# Design review: an antibody Fv against an AraC-type HTH domain from Zobellia

## The starting design

The target is an AraC-type helix-turn-helix (HTH) domain from Zobellia; the sequence used may be one domain of a longer protein. AraC-type HTH domains are best known as DNA-binding modules of transcription regulators.

Target: MLSPSEIMVTSPDQEFLNRVIELLEMNIMDAKFNAESLTSALSMSRSAVYNKFKEYTGLSTGEFIRRFRLKRAKQLLETTDLTVKEILYMSGSNTASYFTKCFKKVYGELPKEYQASRRQEDKATKEALL

The binder is an antibody Fv, a heavy-chain variable domain paired with a light-chain one. Residues are numbered sequentially along each chain as shown, not by an antibody numbering scheme.

Starting design: VH: DVQLQESGPSLVKPSQTLSLTCSVTGDSIKNNFWSWIRKFPGNRLEYMGYVTFSGSAKYNPSLKSRISITRDTSKNQYYLDLNSVTTEDTATYYCANIPLYYWGQGTLVTVSA VL: DIVLTQSPATLSVTPGNSVSLSCRASQSVSDLLHWYQQKSHESPRLLIKYATTLVSGIPSRFSGSGSGTDFTLSINSVETEDFGMYFCQQMGQLPWTFGGGTKLEIK

This is the structural model for those sequences.
Amino acid sequence: MLSPSEIMVTSPDQEFLNRVIELLEMNIMDAKFNAESLTSALSMSRSAVYNKFKEYTGLSTGEFIRRFRLKRAKQLLETTDLTVKEILYMSGSNTASYFTKCFKKVYGELPKEYQASRRQEDKATKEALL
Amino acid sequence: DVQLQESGPSLVKPSQTLSLTCSVTGDSIKNNFWSWIRKFPGNRLEYMGYVTFSGSAKYNPSLKSRISITRDTSKNQYYLDLNSVTTEDTATYYCANIPLYYWGQGTLVTVSA
Amino acid sequence: DIVLTQSPATLSVTPGNSVSLSCRASQSVSDLLHWYQQKSHESPRLLIKYATTLVSGIPSRFSGSGSGTDFTLSINSVETEDFGMYFCQQMGQLPWTFGGGTKLEIK
């Protein structure tokens, strides 16, 4: 437990990542929020942002944004009964075909298959607990 | 079944902060994004903003820095704070999920001296 | 902001007749347009999502059509429980916006 005399110190590198995540969360449903938008919002040079992303994540700025959106879509598929179309929208994706292709590439299943398999696992778990 | 219920004062004085609570039952607020909407006299609806999985929020630019949407996952509640209110903020306030399928009953807040 | 213009503002109809309500967007919202019904002292109820998809539990006399900028909500053989306000709402661009509404009332 922190006392009043303790100050939590965040390094400049942790501050960068925290700011990036905050900006992406705030703008997740804006499909037009891209690498240029993020760079502008950070008030940093393009090269500085690129270098930090490569150093910390090994990804380009654009690829990081795409993976962030896919992770949020996966989370919504797991926790809601929303349709794939609704989840696509809520994760900031522009087209269903591109989203579906990227999701399968990263997670191994189409979004609808993933949601269906999660529903079957939940039903089996509930029945086993009865 | 997800249910949402607004609560808070029905009368607020100009220049004060309007503070409302949305209590959610039937789902955890960690599992979705959650909104505030208001309806002015004359039936004009305005989307105010939302709060995300991480507790970050996005606001309608028309409300600028006057608005704050926060949450408390342990109480399964999320909140609206609207600062420096005027009589033009008199409206019925609704909480809702995204994409606006489940709405609370709404609470009328009157801003009057 | 995308402006949604609903017409007419008020529509008087005798129960049993059919009506159409218009919503026009100031720029394309693709099919990201929803229709709500709001009766006196109630919260909005979603009728049609994504311009044309009838929500489960909503009577089949309701239907939606259109895409892009021009949208229509149709009610075939209006019933007395259908009277109230109807709003369109777009989800194509933040901030999300609503139309000004159409009041459906008994003639």

Structures and binding effects alike were computed, never measured. Whether any of these designs binds in reality is unknown.

The modelled site combined helical residues of the target, such as Glu25, Arg72, Lys85, Glu86, Tyr89 and Met90, with loop residues such as Ile28, Met29 and Leu82. It was therefore a greasy surface edged with charge.

On the heavy chain, Phe33 in CDR-H1 lay against target Ile28, Met29 and Met90. In CDR-H2, Tyr50 covered Met29 and hydrogen-bonded to the backbone of Met26, Phe53 rested on Arg72, Gln75 and Leu76, and Lys58 hydrogen-bonded to Asn27. In CDR-H3, Ile98 met Met29 and Met90, while Pro99 and Tyr101 both contacted Leu82 and Glu86.

The light chain centred on target Tyr89, which was touched by Leu32, Met91 and Trp96. Two salt bridges flanked it: Asp31 with target Lys85, and Lys49 with target Glu86.

## 1. Light-chain M91R

This variant replaced Met91 in CDR-L3 with arginine, and it came out behind in the prediction. Met91 had made a backbone hydrogen bond to target Tyr89 and had also laid its side chain against that residue. With Arg91, the model gave no reliable placement for the side chain. A likely reason is that a long, positively charged group was a poor substitute for a nonpolar one beside an aromatic ring. The starting design remained the current lead.

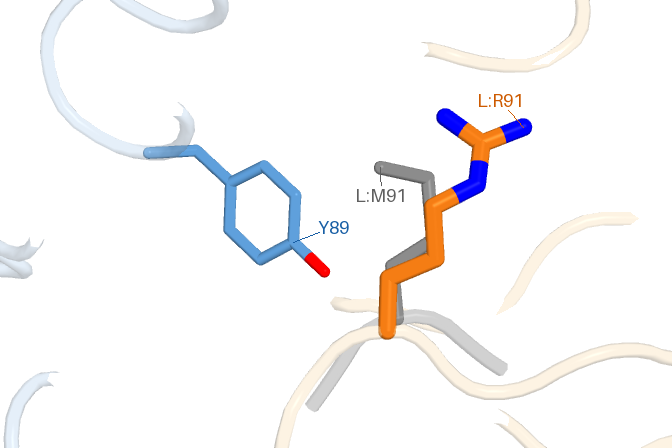
Close-up of light-chain M91R with target Tyr89; the old side chain is gray, the new one orange and the target's residues blue. Each close-up shows one of several predicted models, with close polar atoms joined by dashes; only those that persist from model to model count as bonds in the text.

## 2. Heavy-chain F53Y with P99L

Two substitutions were made together, F53Y in CDR-H2 and P99L in CDR-H3, and the pair was superior by the score. Phe53 had rested on target Arg72, Gln75 and Leu76; Tyr53 instead touched Glu25 and Arg72. Pro99 had met Leu82 and Glu86, and Leu99 kept both while adding Tyr89 and Met90.

Nearby, heavy-chain Ser54 exchanged its packing against Glu25 for a hydrogen bond to it. Asn31 lost its backbone hydrogen bond to Thr79, and Phe33 lost its contact with Met90. The larger nonpolar reach of Leu99 may have helped, as may the polar hydroxyl of Tyr53 near charged residues, but the two effects were not separated. Both substitutions were carried forward in the new current lead.

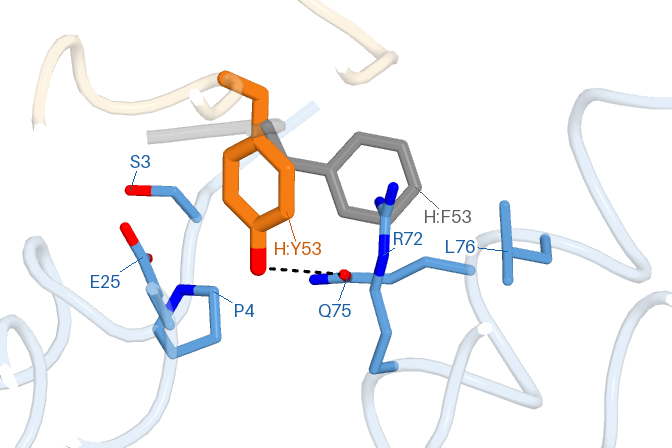
Close-up of heavy-chain F53Y with target residues Ser3, Pro4, Glu25, Arg72, Gln75 and Leu76.

## 3. Light-chain L32I

In CDR-L1, Leu32 became isoleucine, and the prediction was essentially unchanged. Leu32 had sat against target Tyr89, and Ile32 did the same. This is plausible for two nonpolar side chains of equal size. Elsewhere, heavy-chain Ser56 picked up a contact with target Met26, without a visible benefit to the ranking. The substitution was not kept, and the current lead stood.

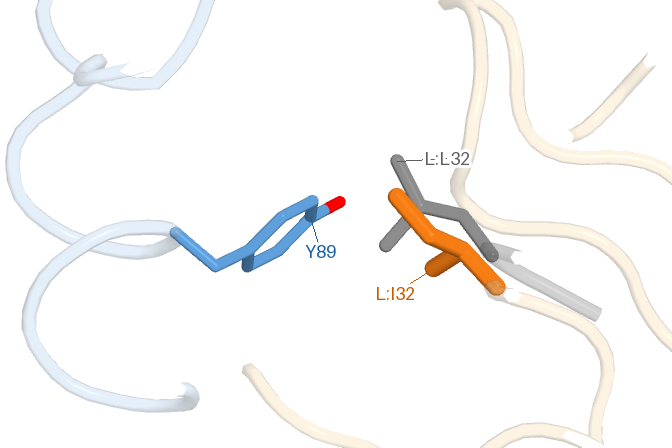
Close-up of light-chain L32I with target Tyr89.

## 4. Heavy-chain L99M

This variant changed Leu99, in CDR-H3, to methionine, and the predicted effect was strongly negative. Leu99 had touched target Leu82, Glu86, Tyr89 and Met90, bridging the greasy and charged parts of the surface. Met99 could not be placed with confidence. Both side chains are nonpolar and similar in size, so the contacts do not explain so large a drop. The current lead kept Leu99.

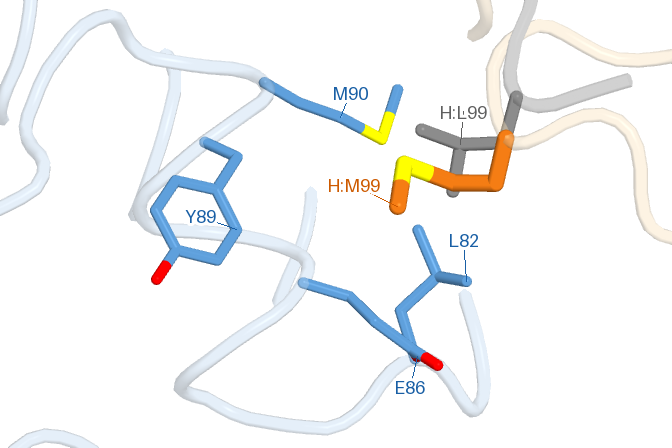
Close-up of heavy-chain L99M with target residues Leu82, Glu86, Tyr89 and Met90.

## 5. Heavy-chain I98L

Next door in CDR-H3, Ile98 was replaced by leucine, and the variant fell far behind in the prediction. Ile98 had been in contact with target Met29 and Met90; the position of Leu98 was left unresolved. Leucine and isoleucine have the same size and greasiness, so the difference may lie in shape, since isoleucine branches closer to the backbone. The current lead retained Ile98.

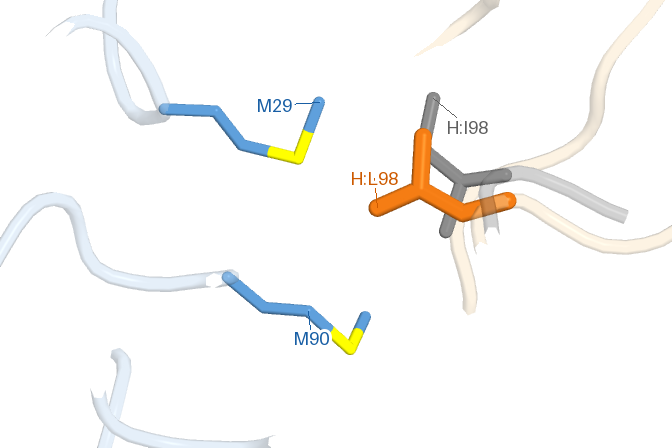
Close-up of heavy-chain I98L with target residues Met29 and Met90.

## 6. Heavy-chain I98T

The same residue, Ile98, was changed to threonine, and this variant came out ahead in the prediction. Thr98 kept the contacts with target Met29 and Met90 that Ile98 had made, and heavy-chain Ser56 gained one with Met26. Threonine is smaller and more polar than isoleucine but also branches next to the backbone, so a compact, branched side chain may suit this spot. I98T was carried forward, making this variant the current lead.

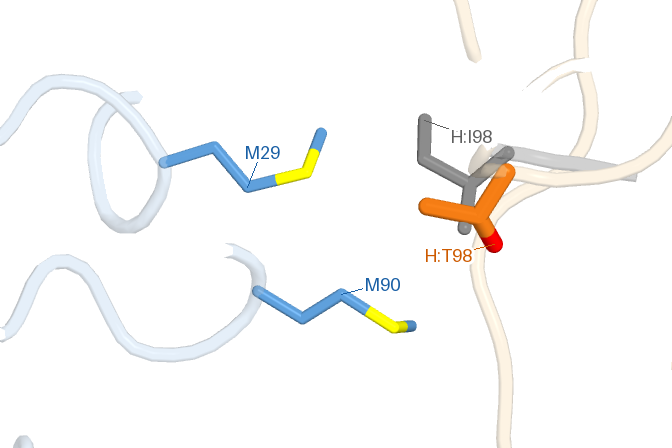
Close-up of heavy-chain I98T with target residues Met29 and Met90.

## 7. Heavy-chain T52S with T98L

This variant combined T52S in CDR-H2 with T98L in CDR-H3, and it was far inferior by the score. Thr52 had hydrogen-bonded to target Glu25 and packed beside it, while Thr98 had contacted Met29 and Met90. Neither new side chain had a dependable position in the model.

The result cannot be assigned to either substitution alone. Leucine at position 98 had also done badly when introduced into a background with Ile98, which makes it a reasonable suspect, but the contribution of Ser52 remains unknown. Both threonines stayed in the current lead.

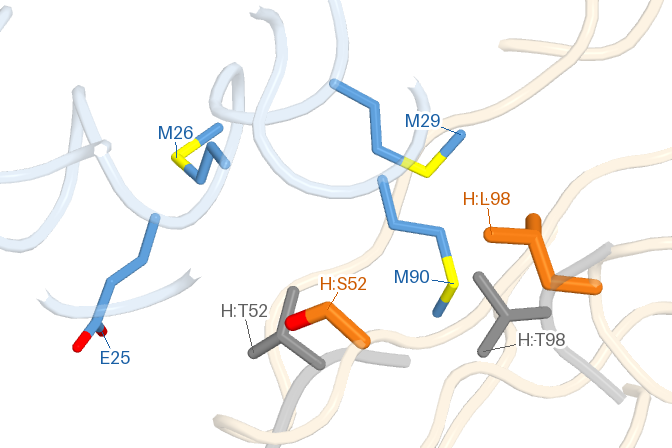
Close-up of heavy-chain T98L and T52S with target residues Glu25, Met26, Met29 and Met90.

## 8. Heavy-chain Y101G

Here Tyr101, in CDR-H3, was cut back to glycine, and the predicted effect was positive. Tyr101 had packed against target Glu86 and hydrogen-bonded to it; Gly101 made no lasting contact of its own. The binder, however, settled differently on the target.

Phe33 moved from Ile28 to Met90, Thr52 exchanged Glu25 for Met29, and Tyr53 gained Ile28. Tyr50 lost its hydrogen bond to the backbone of Met26. One inference is that removing a bulky side chain allowed this rearrangement, which more than repaid the lost contacts. Y101G was carried forward in the new current lead.

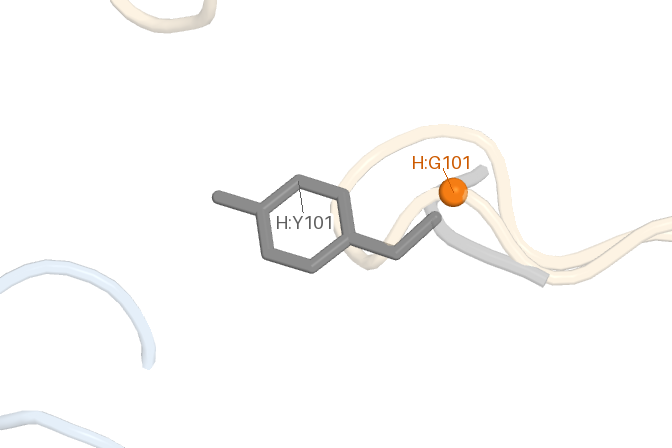
Heavy-chain Y101G, with the old binder laid onto the new pose; no target residue is close enough to be drawn.

## 9. Heavy-chain Y50D with light-chain L94F

One substitution was made on each chain, Y50D in CDR-H2 and L94F in CDR-L3, and the variant ranked far below the current lead. Heavy-chain Tyr50 had covered target Met29, and light-chain Leu94 had rested against Asp30. Neither Asp50 nor Phe94 was placed convincingly. A small, negatively charged aspartate would be expected to cover nonpolar Met29 poorly, but the share of the loss due to Phe94 cannot be told. Neither substitution was kept.

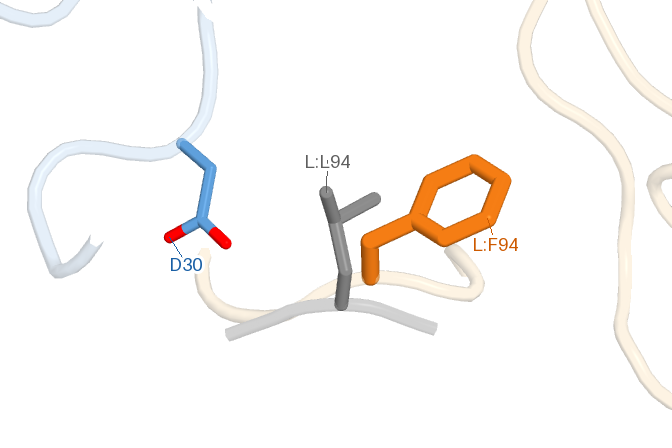
Close-up of light-chain L94F with target Asp30.

## 10. Heavy-chain T52D

Thr52, in CDR-H2, was changed to aspartate, and the variant was inferior by the score. Thr52 had packed on target Met29. Asp52 made only faint contact with Glu25, Ile28 and Met29. Its negative charge probably sat badly near the like-charged Glu25 and the two nonpolar residues. The current lead kept Thr52.

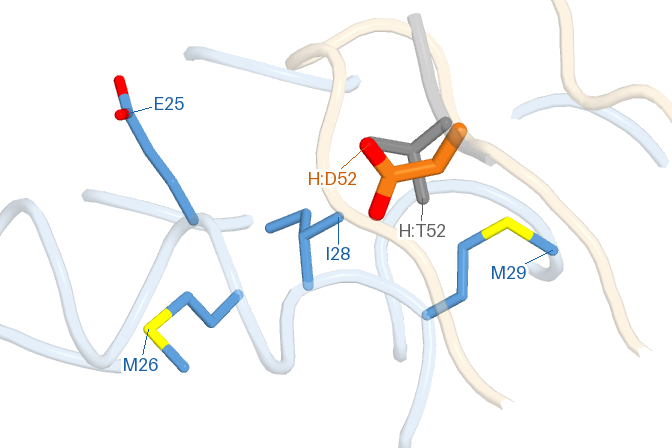
Close-up of heavy-chain T52D with target residues Glu25, Met26, Ile28 and Met29.

## 11. Heavy-chain T52I

Isoleucine then took the place of Thr52, and this too came out behind in the prediction. Ile52 left target Met29 and lay against Glu25 instead. Its neighbour Tyr53 lost contacts with Ile28 and Leu76, along with a hydrogen bond to the backbone of Met90. Asn31 gained a backbone hydrogen bond to Arg72, which evidently did not compensate. The bulkier, wholly nonpolar side chain may have been a poor match for charged Glu25. Thr52 again stayed.

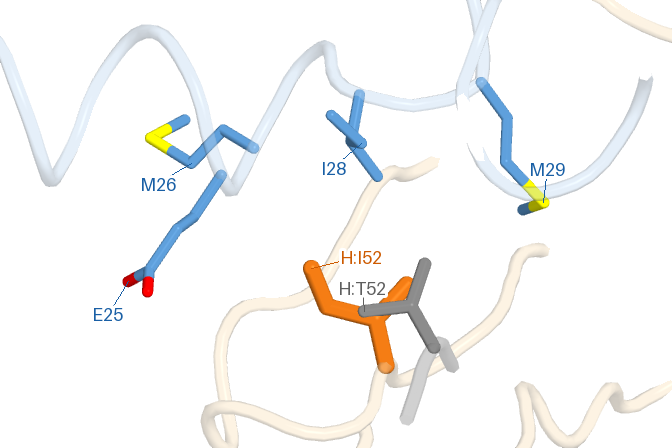
Close-up of heavy-chain T52I with target residues Glu25, Met26, Ile28 and Met29.

## 12. Heavy-chain F33L

In CDR-H1, Phe33 was replaced by leucine, and the predicted effect was strongly negative. Phe33 had spanned target Met29 and Met90, whereas Leu33 was not confidently positioned. Leucine is nonpolar too, but it is smaller and lacks the flat aromatic ring, which may be what these two methionines favored. The current lead retained Phe33.

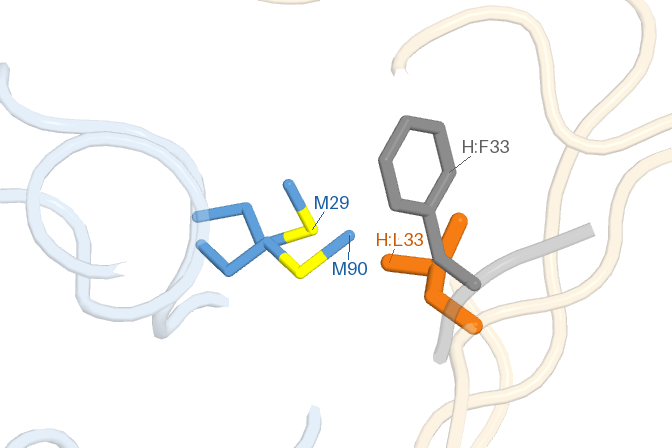
Close-up of heavy-chain F33L with target residues Met29 and Met90.

## 13. Heavy-chain F33L with light-chain D31V

This variant paired F33L with D31V in CDR-L1, and it was much inferior by the score. Phe33 had contacted target Met29 and Met90, and light-chain Asp31 had formed a salt bridge with Lys85. Both replacements lacked a trustworthy position. Valine carries no charge and could not have kept the salt bridge, yet F33L had already been costly alone, so the added effect of D31V stayed unclear. Neither was adopted.

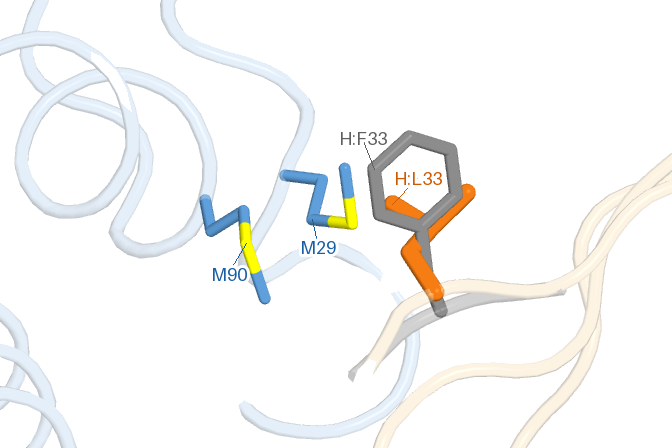
Close-up of heavy-chain F33L, with the variant laid onto the earlier design's pose, and target residues Met29 and Met90.

## 14. Light-chain D31S

Asp31 of the light chain was changed to serine on its own, and the variant dropped far behind in the prediction. Asp31 had paired with target Lys85 through a salt bridge; Ser31 had no well-defined place in the model. Serine is polar but uncharged, so loss of the charge pairing is the likeliest reason. The current lead kept Asp31.

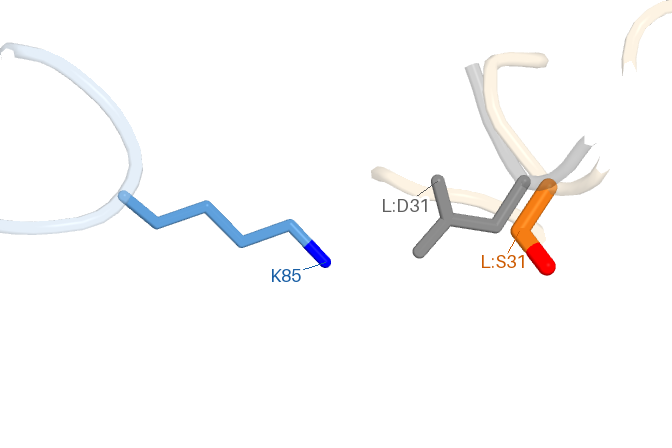
Close-up of light-chain D31S, with the variant laid onto the earlier design's pose, and target Lys85.

## The final design

The best design overall was the Y101G variant, which carried four heavy-chain substitutions relative to the start: F53Y, I98T, P99L and Y101G. It ranked far better than the starting design, though its modelled interface was only moderately confident.

Final design: VH: DVQLQESGPSLVKPSQTLSLTCSVTGDSIKNNFWSWIRKFPGNRLEYMGYVTYSGSAKYNPSLKSRISITRDTSKNQYYLDLNSVTTEDTATYYCANTLLGYWGQGTLVTVSA VL: DIVLTQSPATLSVTPGNSVSLSCRASQSVSDLLHWYQQKSHESPRLLIKYATTLVSGIPSRFSGSGSGTDFTLSINSVETEDFGMYFCQQMGQLPWTFGGGTKLEIK

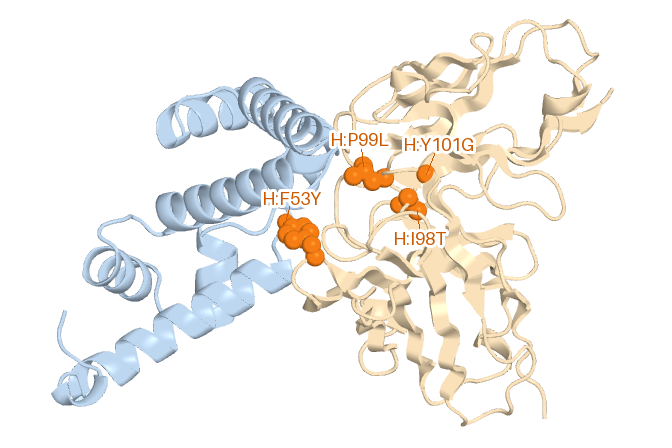
The whole final complex, with the target pale blue, the binder pale orange and the side chains that differ from the start shown as orange spheres.

## What this target wants from a binder

The predictions favor an aromatic residue at heavy-chain 33, where phenylalanine covered target Met29 and Met90 and leucine failed. Beside it, position 98 favored a compact side chain branched near the backbone: threonine surpassed isoleucine, and leucine did poorly in both variants that carried it. Threonine was the best choice tried at position 52, where aspartate and isoleucine each fell behind; serine was tested only in combination.

Tyr53 and Leu99 arrived together, so their separate merits are unproven, although replacing Leu99 with methionine was predicted to be very costly. At position 101, glycine beat tyrosine, a reminder that deleting a contact can pay if the rest of the interface settles better.

On the light chain, the predictions favor a negative charge at position 31 to meet target Lys85, and a nonpolar residue at position 32 against Tyr89, with leucine and isoleucine equivalent. Methionine at position 91 should not give way to arginine. Asp50 on the heavy chain and Phe94 on the light chain failed as a pair, so both call for caution rather than a firm verdict.

In short, this surface favors well-fitted nonpolar and aromatic contacts around Met29, Tyr89 and Met90, held in register by a charge pair at Lys85. What to avoid is charge set against the greasy patch, and the assumption that a similar-looking side chain will do.